# Nanobody designs against a DUF5611 domain-containing protein

Target, a DUF5611 domain-containing protein from a Methanomassiliicoccales archaeon: MMEYDIKRGHFKNIESDGLKDMLTEFFGGYQEDGDTLIANYGAMIEMRVKVLSKSSLVVETKTDTNVSDDVAMDTIRKFNKFLESATGLNSKQRRDRLSKKAKEGKL

Starting nanobody, numbered sequentially rather than by an antibody scheme: QVQLQESGGGLVQAGGSLRLSCTVSGRISILSTMGWFRQAAGKGREFVAAMNWAEEIPYHTDSVKGRFTISKDSAKNTMYLQMNSLKPEDTAVYYCAHDGRLTIVTKEEDYDNWGQGTQVTVSS

Co-folded model of the target and the binder:
């Protein structure tokens, strides 16, 4: 499971029904399992997402790797766009923060 | 189904270096996460390092941070573990592992596919 930072001031966009609305917009819907929301799209057969705190989003995924390159790329693109919308951080910003945490052993 | 084969293990003096390879039959999908685990005699498998294949973000457990480096060569369908400053406590069978994920995972049960392992022995 991966913990993503939420950009300062961006939590307001996912609080209440905001995250659910984003899952509907990006993936066509969601299911609930307690405080965890579940979605699927393309080759991502399951994504589990949970707000850990006002500054942190926890995400776990499972993929079907036996798909065409087009499906794989579309899946990654949708996943990254969802994360940008939910966190307020683009792919480069999220990668840079994760790389810093990985160097520090904090994942 | 992905099949994995480790190589590059052996006997090395403390302070030495080894590079392990994990060669994959077929193509590794960008939807994958690859990992290294190790198992010392009489112990369970413990996490060493992982990377997601698409973005090459490395993650290393604390005990190897700064000494071991995970990397890849996509053209050769190969993942590597460069091990420097080896210590006797690094003695173990090293396994590579694969799973279909977009995120880094660190638990043995998170990975569906495993190699057969390569022995690394570090003498004092």
């Amino acid at each position: 499971m991966m913990e993503y930072d939420i950009k300062r001031g961006h939590f307001k966009n996912i609080e209440s029904d905001g995250l659910k609305d984003m899952l509907t917009e990006f993936f066509g819907g969601y299911q609930e399992d307690g405080d965890t929301l579940i979605a699927n799209y393309g080759a991502m057969i399951e994504m589990r997402v949970k707000v850990l705190s006002k500054s942190s989003l926890v995400v776990e995924t499972k993929t079907d790797t036996n798909v065409s390159d087009d499906v794989a790329m579309d899946t990654i693109r949708k996943f990254n766009k969802f994360l940008e919308s939910a966190t307020g951080l683009n792919s480069k910003q999220r990668r840079d923060r994760l790389s810093k945490k990985a160097k520090e052993g904090k994942l | 189904q992905v099949q994995l084969q480790e190589s590059g293990g052996g006997l090395v003096q403390a302070g030495g270096s080894l590079r392990l390879s994990c060669t994959v039959s077929g193509r590794i999908s960008i939807l994958s996460t690859m990992g290294w685990f190790r198992q010392a005699a009489g112990k369970g498998r413990e996490f060493v390092a992982a990377m997601n294949w698409a973005e090459e973000i490395p993650y290393h457990t604390d005990s190897v941070k700064g000494r071991f480096t995970i990397s890849k060569d996509s053209a050769k369908n190969t993942m590597y573990l460069q091990m420097n400053s080896l210590k006797p406590e690094d003695t173990a069978v090293y396994y590579c592992a694969h799973d279909g994920r977009l995120t880094i995972v660190t638990k043995e049960e998170d990975y569906d596919n495993w190699g057969q392992g390569t022995q690394v022995t570090v003498s004092s």

All structures and binding effects described here are computed predictions, and none has been measured.

## Candidate 1: E56->D, R101->S, I104->L

In the binder's CDR3, R101 forms a salt bridge with target E60 and hydrogen bonds with T61 and T63, but lies near the positive K62. Binder I104 rests on target M2, while E56 in CDR2 has no stable contact.

Adding these changes should make binding tighter. S101 gives up the salt bridge, escapes the like charge and adds a hydrogen bond to target T61. L104 keeps M2 and gains a backbone hydrogen bond with M1; D56 remains free. A small polar residue may suit this target strand better than arginine, though the changes are not separated. This design becomes the template.

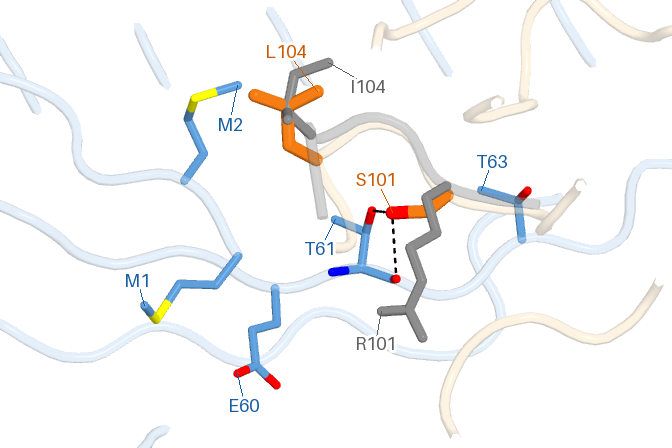
R101->S and I104->L beside target M1, M2, E60, T61 and T63, with old side chains gray, new ones orange and target residues blue. Dashes in these pictures mark polar contacts in a single prediction; only those that persist from model to model count as bonds in the text.

## Candidate 2: D99->E

Binder D99, in CDR3, forms a salt bridge with target K62.

Relative to the template, D99->E is likely beneficial for binding. The bridge persists and no new contact appears. The extra methylene may let the carboxylate reach the lysine with less strain. E99 is carried forward.

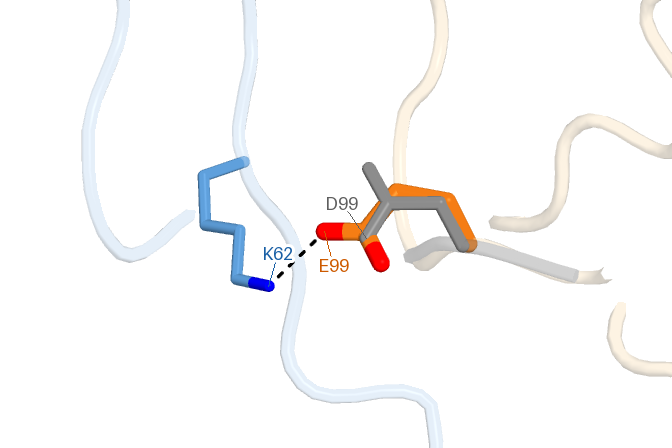
D99->E beside target K62.

## Candidate 3: G100->Y

Binder G100, in CDR3, makes a backbone-to-backbone hydrogen bond with target T63.

According to the structural model, G100->Y greatly decreases binding. Tyrosine keeps that bond and packs against target T63 and T65, but binder L102 loses target I76 and binder T103 loses M1. The loop may need glycine's small size or backbone freedom to seat properly. The template keeps G100.

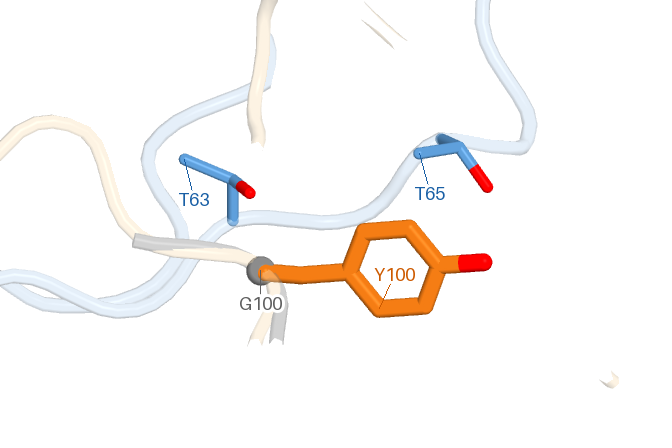
G100->Y beside target T63 and T65.

## Candidate 4: S29->T, E55->R, E99->D

Binder S29, in CDR1, lies against target T65. E55 in CDR2 grazes target N80 and R95, and E99 pairs with target K62.

Applied to this binder, the trio is predicted to be strongly detrimental. T29 has no lasting contact, R55 sits near the like charge of target R94, and D99 retains the bridge. Repulsion is a plausible contributor, as is undoing the previous gain at 99. None is kept.

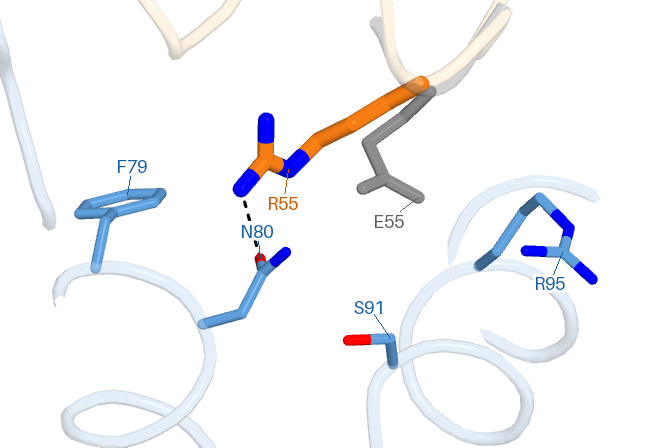
E55->R with target F79, N80, S91 and R95.

## Candidate 5: S101->H, L104->I

Binder S101 hydrogen bonds with target T61 and T63. L104 packs against target M2 and bonds to the M1 backbone.

Modelled against the target, this variant shows a loss in affinity. I104 preserves both contacts. H101 leans on target T61 and K62 but drops one hydrogen bond to T61, and neighboring binder T103 loses its bonds to that residue. The ring may crowd the strand, although its effect is not isolated. The template stands.

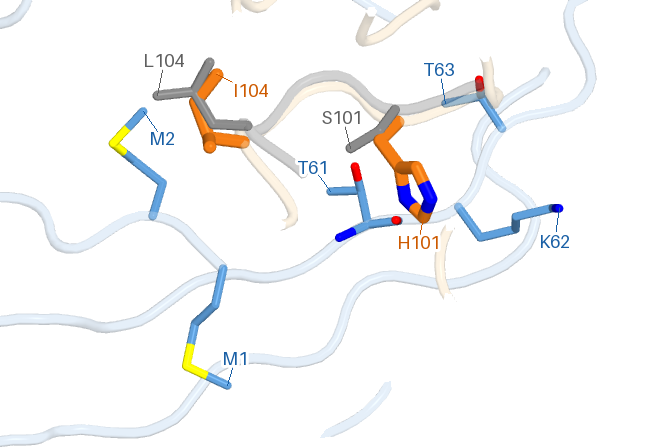
S101->H and L104->I beside target M1, M2, T61, K62 and T63.

## Candidate 6: S32->T

Binder S32, in CDR1, only brushes target T65.

Adding S32->T should leave binding about the same. Threonine is just as peripheral, so its extra methyl probably finds little to bury. The template retains serine.

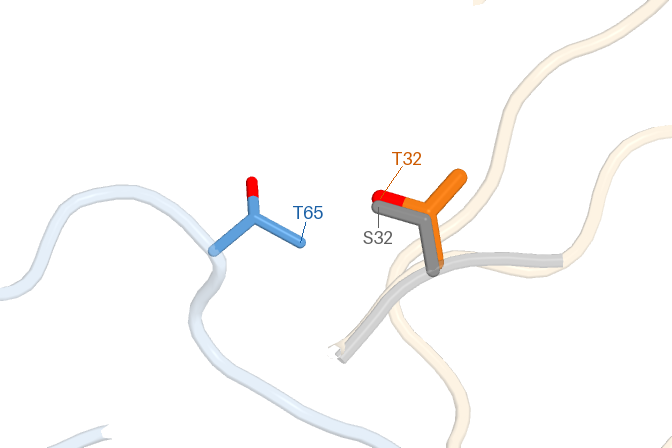
S32->T near target T65.

## Candidate 7: W53->L, P58->T

Both positions are in the binder's CDR2. W53 has no persistent target contact, and P58 skims target A102 and L107.

The pair is likely highly beneficial for binding relative to the template. Direct contacts do not explain this: L53 stays off the target and T58 only grazes A102. Nearby, however, binder E55 now packs against and hydrogen bonds with target Y4, and binder Y59 gains packing on A102. Removing a bulky ring, a rigid proline or both may let CDR2 settle differently. Both changes enter the template.

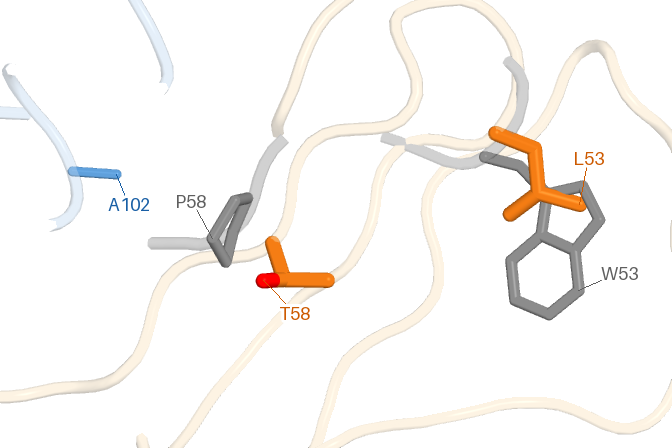
W53->L and P58->T, with target A102.

## Candidate 8: L102->Y

Binder L102, in CDR3, nestles among target M44, T61, T63 and F79, and its backbone hydrogen bonds to T61.

According to the structural model, L102->Y decreases binding. Tyrosine reaches target L83 and hydrogen bonds to N80, but leaves T63, while binder S101 loses its bonds to T61. The longer, polar-tipped ring probably fits this largely hydrophobic site less well and shifts the loop. Leucine stays.

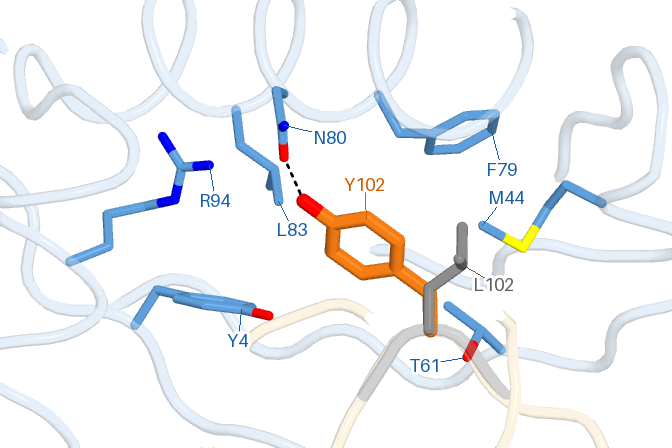
L102->Y among target Y4, M44, T61, F79, N80, L83 and R94.

## Candidate 9: S29->T, Y59->F

Binder S29 contacts target T65, and Y59 in CDR2 lies across target A102 and L107.

Applied together, these changes are predicted to be detrimental to binding. F59 keeps both partners and adds target G105, whereas T29 retains only a glancing contact with T65. That makes position 29 the likelier cause, though the missing tyrosine hydroxyl cannot be excluded. Neither is adopted.

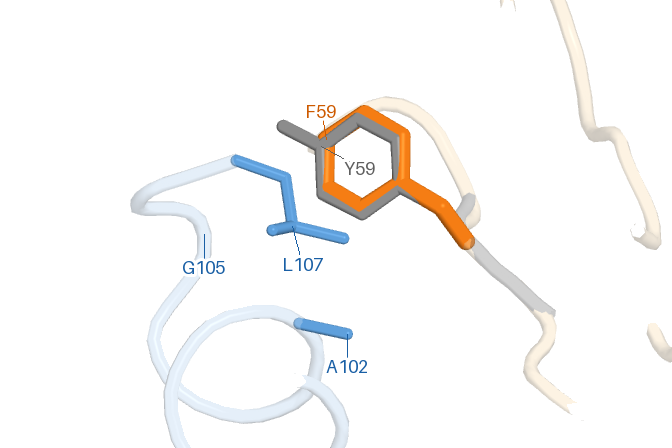
Y59->F beside target A102, G105 and L107.

## Candidate 10: G100->L, S101->N, L102->I

These consecutive binder residues hydrogen bond along target T61 and T63, with L102 also packing against M44 and F79.

The predicted result for this variant is a large loss in affinity. No reliable bound arrangement emerges, so new contacts cannot be read. Losing glycine is a suspect given candidate 3, but either neighbor could contribute. The template is unchanged.

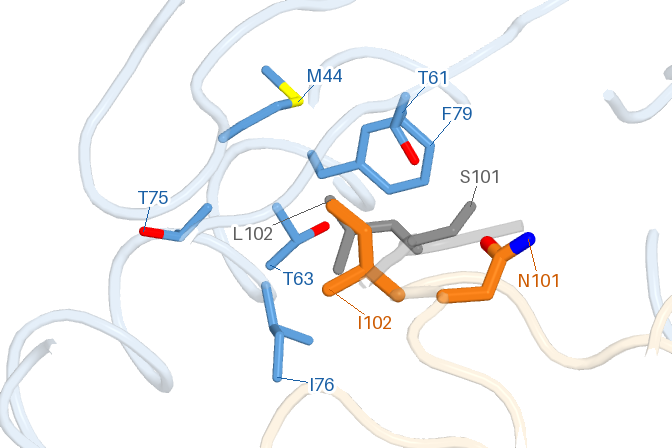
S101->N and L102->I, with target M44, T61, T63, T75, I76 and F79.

## Candidate 11: T58->S, S101->M

Binder T58 is in marginal contact with target A102, while S101 hydrogen bonds to target T61 and T63.

Adding these changes should make binding much weaker. S58 remains marginal. M101 keeps only the backbone bond to T63, and binder E55 no longer packs against target Y4. A long nonpolar side chain probably suits position 101 poorly, but CDR2 may also be disturbed. Both are dropped.

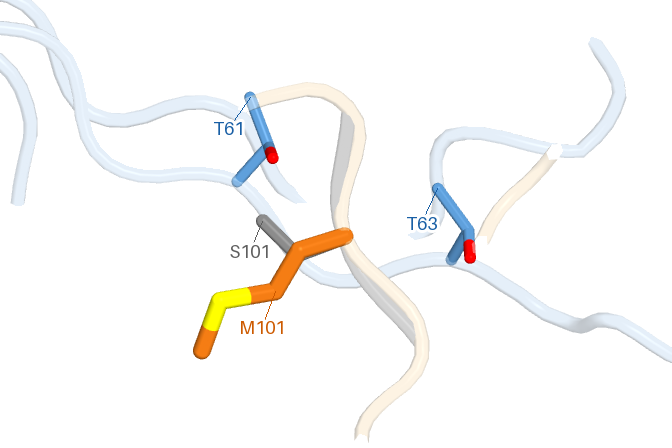
S101->M beside target T61 and T63.

## Candidate 12: D110->T

Binder D110, in CDR3, sits near the similarly negative target E60.

D110->T is likely neutral for binding relative to the template. Threonine removes the charge pairing and its backbone bonds to target K62, but binder S101 loses its bonds to T61 and binder L104 loses M2. Gains and losses may cancel. D110 remains.

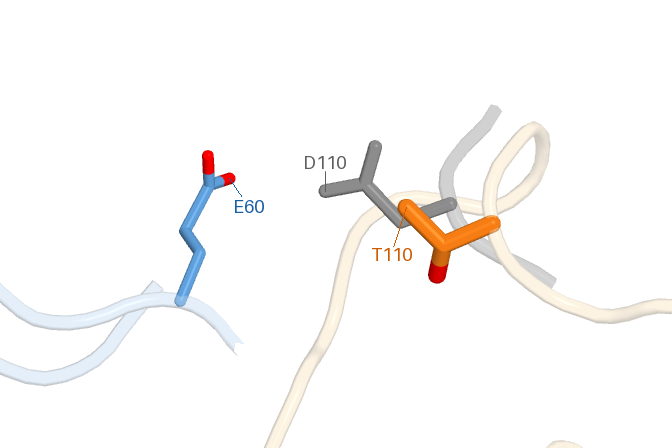
D110->T near target E60.

## Candidate 13: S29->T, G100->D, L104->R

Binder S29 touches target T65, G100 pairs with the backbone of target T63, and L104 covers target M2.

According to the structural model, the combination sharply decreases binding, and the binder cannot be placed with confidence. Charges now replace both the glycine and a hydrophobic contact. Either could be costly, as could T29. None is carried forward.

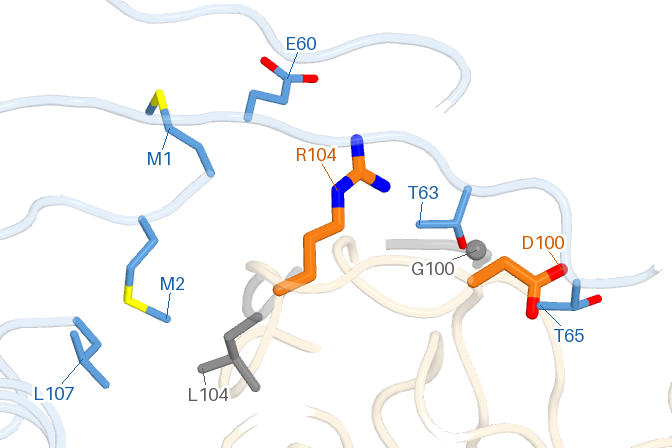
G100->D and L104->R, with target M1, M2, E60, T63, T65 and L107.

## Candidate 14: S29->F, S101->R, D110->E

In the template, S29 meets target T65, S101 bonds to target T61 and T63, and D110 lies near target E60.

Applied to this binder, the set is predicted to weaken binding substantially. F29 makes no consistent contact. R101 restores the salt bridge to target E60, along with the unfavorable proximity to K62. E110 bonds to the target M1 backbone but stays near E60. The recovered bridge apparently cannot offset the combined costs, and the template holds.

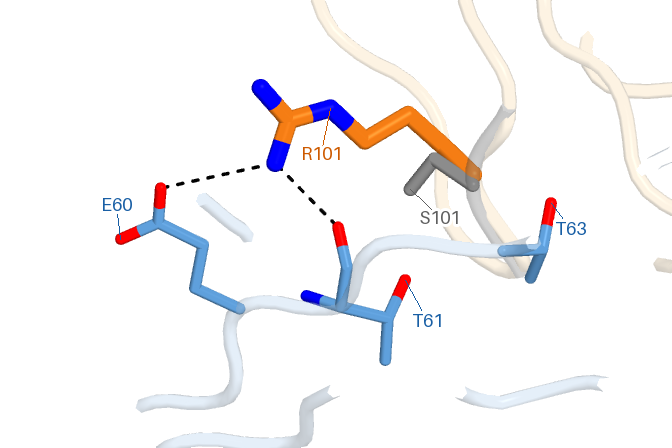
S101->R beside target E60, T61 and T63.

## Candidate 15: Y59->N

The ring of binder Y59 rests on target A102 and L107.

Modelled against the target, Y59->N gives essentially no change in affinity. Asparagine reaches both residues, suggesting that this contact does not need an aromatic ring. The template keeps Y59.

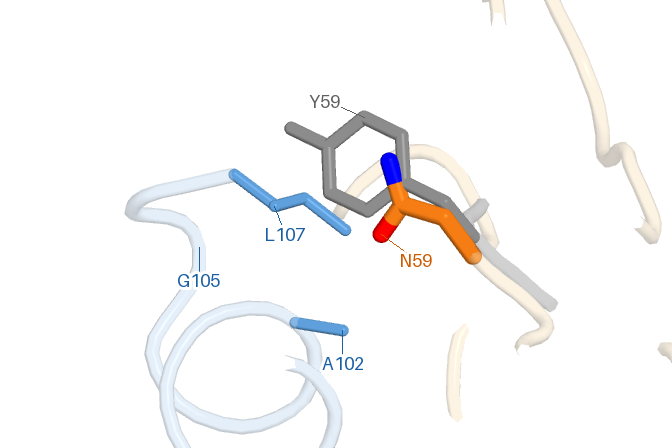
Y59->N beside target A102, G105 and L107.

## Candidate 16: I57->F, L104->I

Binder I57, in CDR2, packs against L98 on a target helix, and L104 against target M2.

Adding this pair should make little difference to binding. F57 spreads onto target R95, S99 and L107, while I104 keeps M2. Either the broader contact is worth little or the two changes offset each other. Neither is retained.

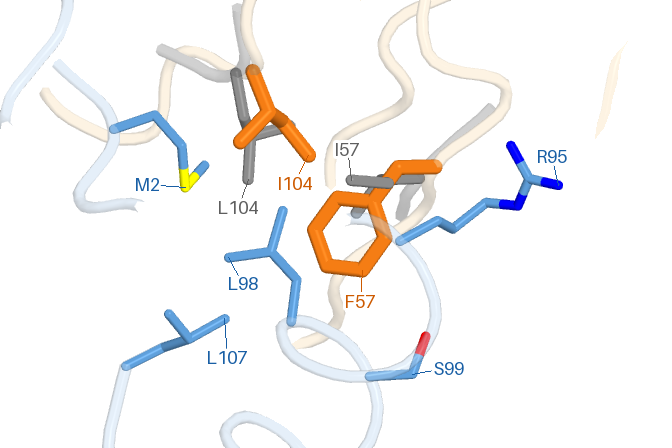
I57->F and L104->I beside target M2, R95, L98, S99 and L107.

## Candidate 17: L31->F, D56->N, G100->L

Binder L31, in CDR1, fits among target T63, T65, A72 and I76, with a backbone hydrogen bond to T63. D56 scarcely reaches target R95, and G100 bonds to the T63 backbone.

Relative to the template, these changes are likely severely detrimental to binding. The model finds no dependable placement for the binder. Enlarging two residues that both meet target T63 may overcrowd it, though glycine's loss alone could suffice. The template stays.

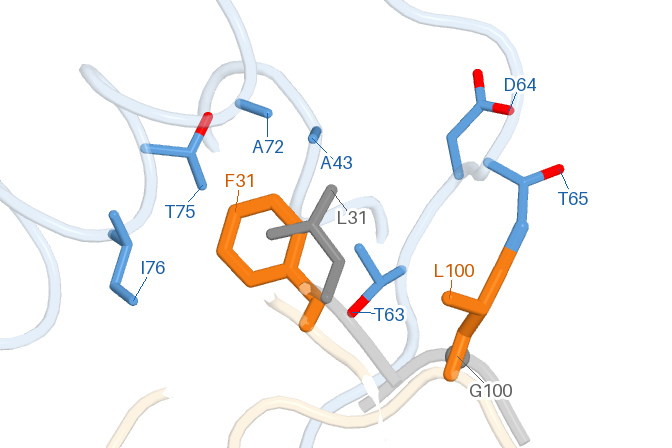
L31->F and G100->L, with target A43, T63, D64, T65, A72, T75 and I76.

## Candidate 18: Y59->A

Binder Y59 spans target A102 and L107.

According to the structural model, Y59->A leaves binding largely unaffected. Alanine keeps only L107, and binder framework residue K65 gains a hydrogen bond to the target A102 backbone. Together with the asparagine result, this suggests that the ring contributes little. The template is unchanged.

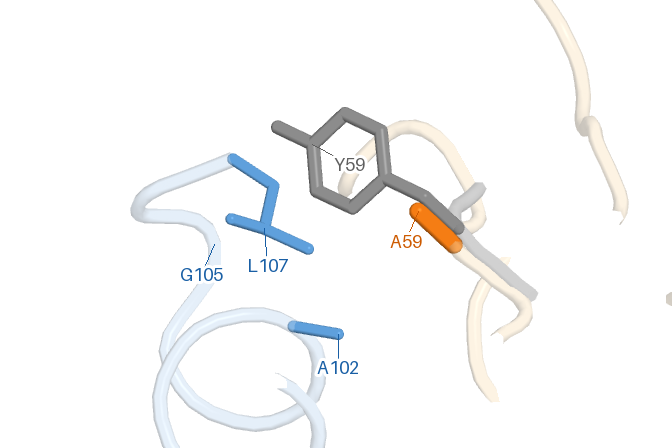
Y59->A beside target A102, G105 and L107.

## The resulting design and what the target favors

The best design is candidate 7, carrying W53->L, E56->D, P58->T, D99->E, R101->S and I104->L. Its interface is modelled with confidence, and it is predicted to bind far better than the starting nanobody.

Final sequence: QVQLQESGGGLVQAGGSLRLSCTVSGRISILSTMGWFRQAAGKGREFVAAMNLAEDITYHTDSVKGRFTISKDSAKNTMYLQMNSLKPEDTAVYYCAHEGSLTLVTKEEDYDNWGQGTQVTVSS

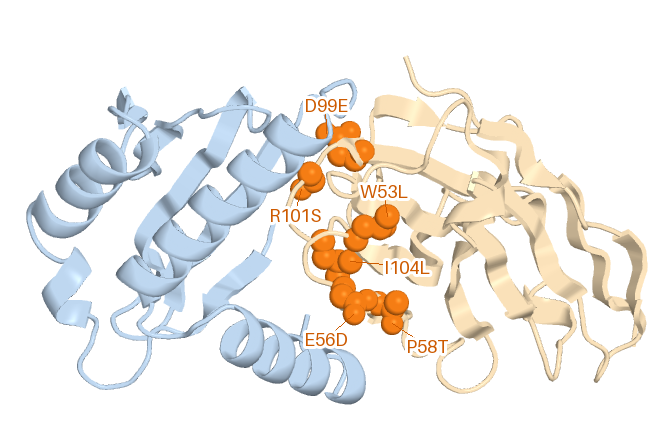
The final complex, with the target pale blue, the binder pale orange and side chains that differ from the start as orange spheres.

The predictions favor a CDR3 that lies closely along target strand residues T61 to T63. On the binder, that means glutamate at 99 to pair with target K62, glycine at 100, a small polar serine at 101, and leucine at 102 to fit between target M44 and F79. Binder T103 and an aliphatic residue at 104 cover target M2, while D112 supplies a second salt bridge to K62.

In CDR1, the favored design keeps serine at 29 against target T65 and hydrophobic I30 and L31 against target I76. In CDR2, the predictions favor L53 and T58 together, with E55 reaching target Y4. Binder positions 32, 59 and 110 tolerate the single substitutions tried, without a predicted gain.

The clearest changes to avoid are replacing binder G100 and putting tyrosine at 102. Larger residues at 101, replacements for S29 and a positive charge at 55 near target R94 also look unfavorable, although each appears only alongside other changes. Extra contacts alone are a poor guide here: the predictions favor side chains that preserve the close fit of CDR3.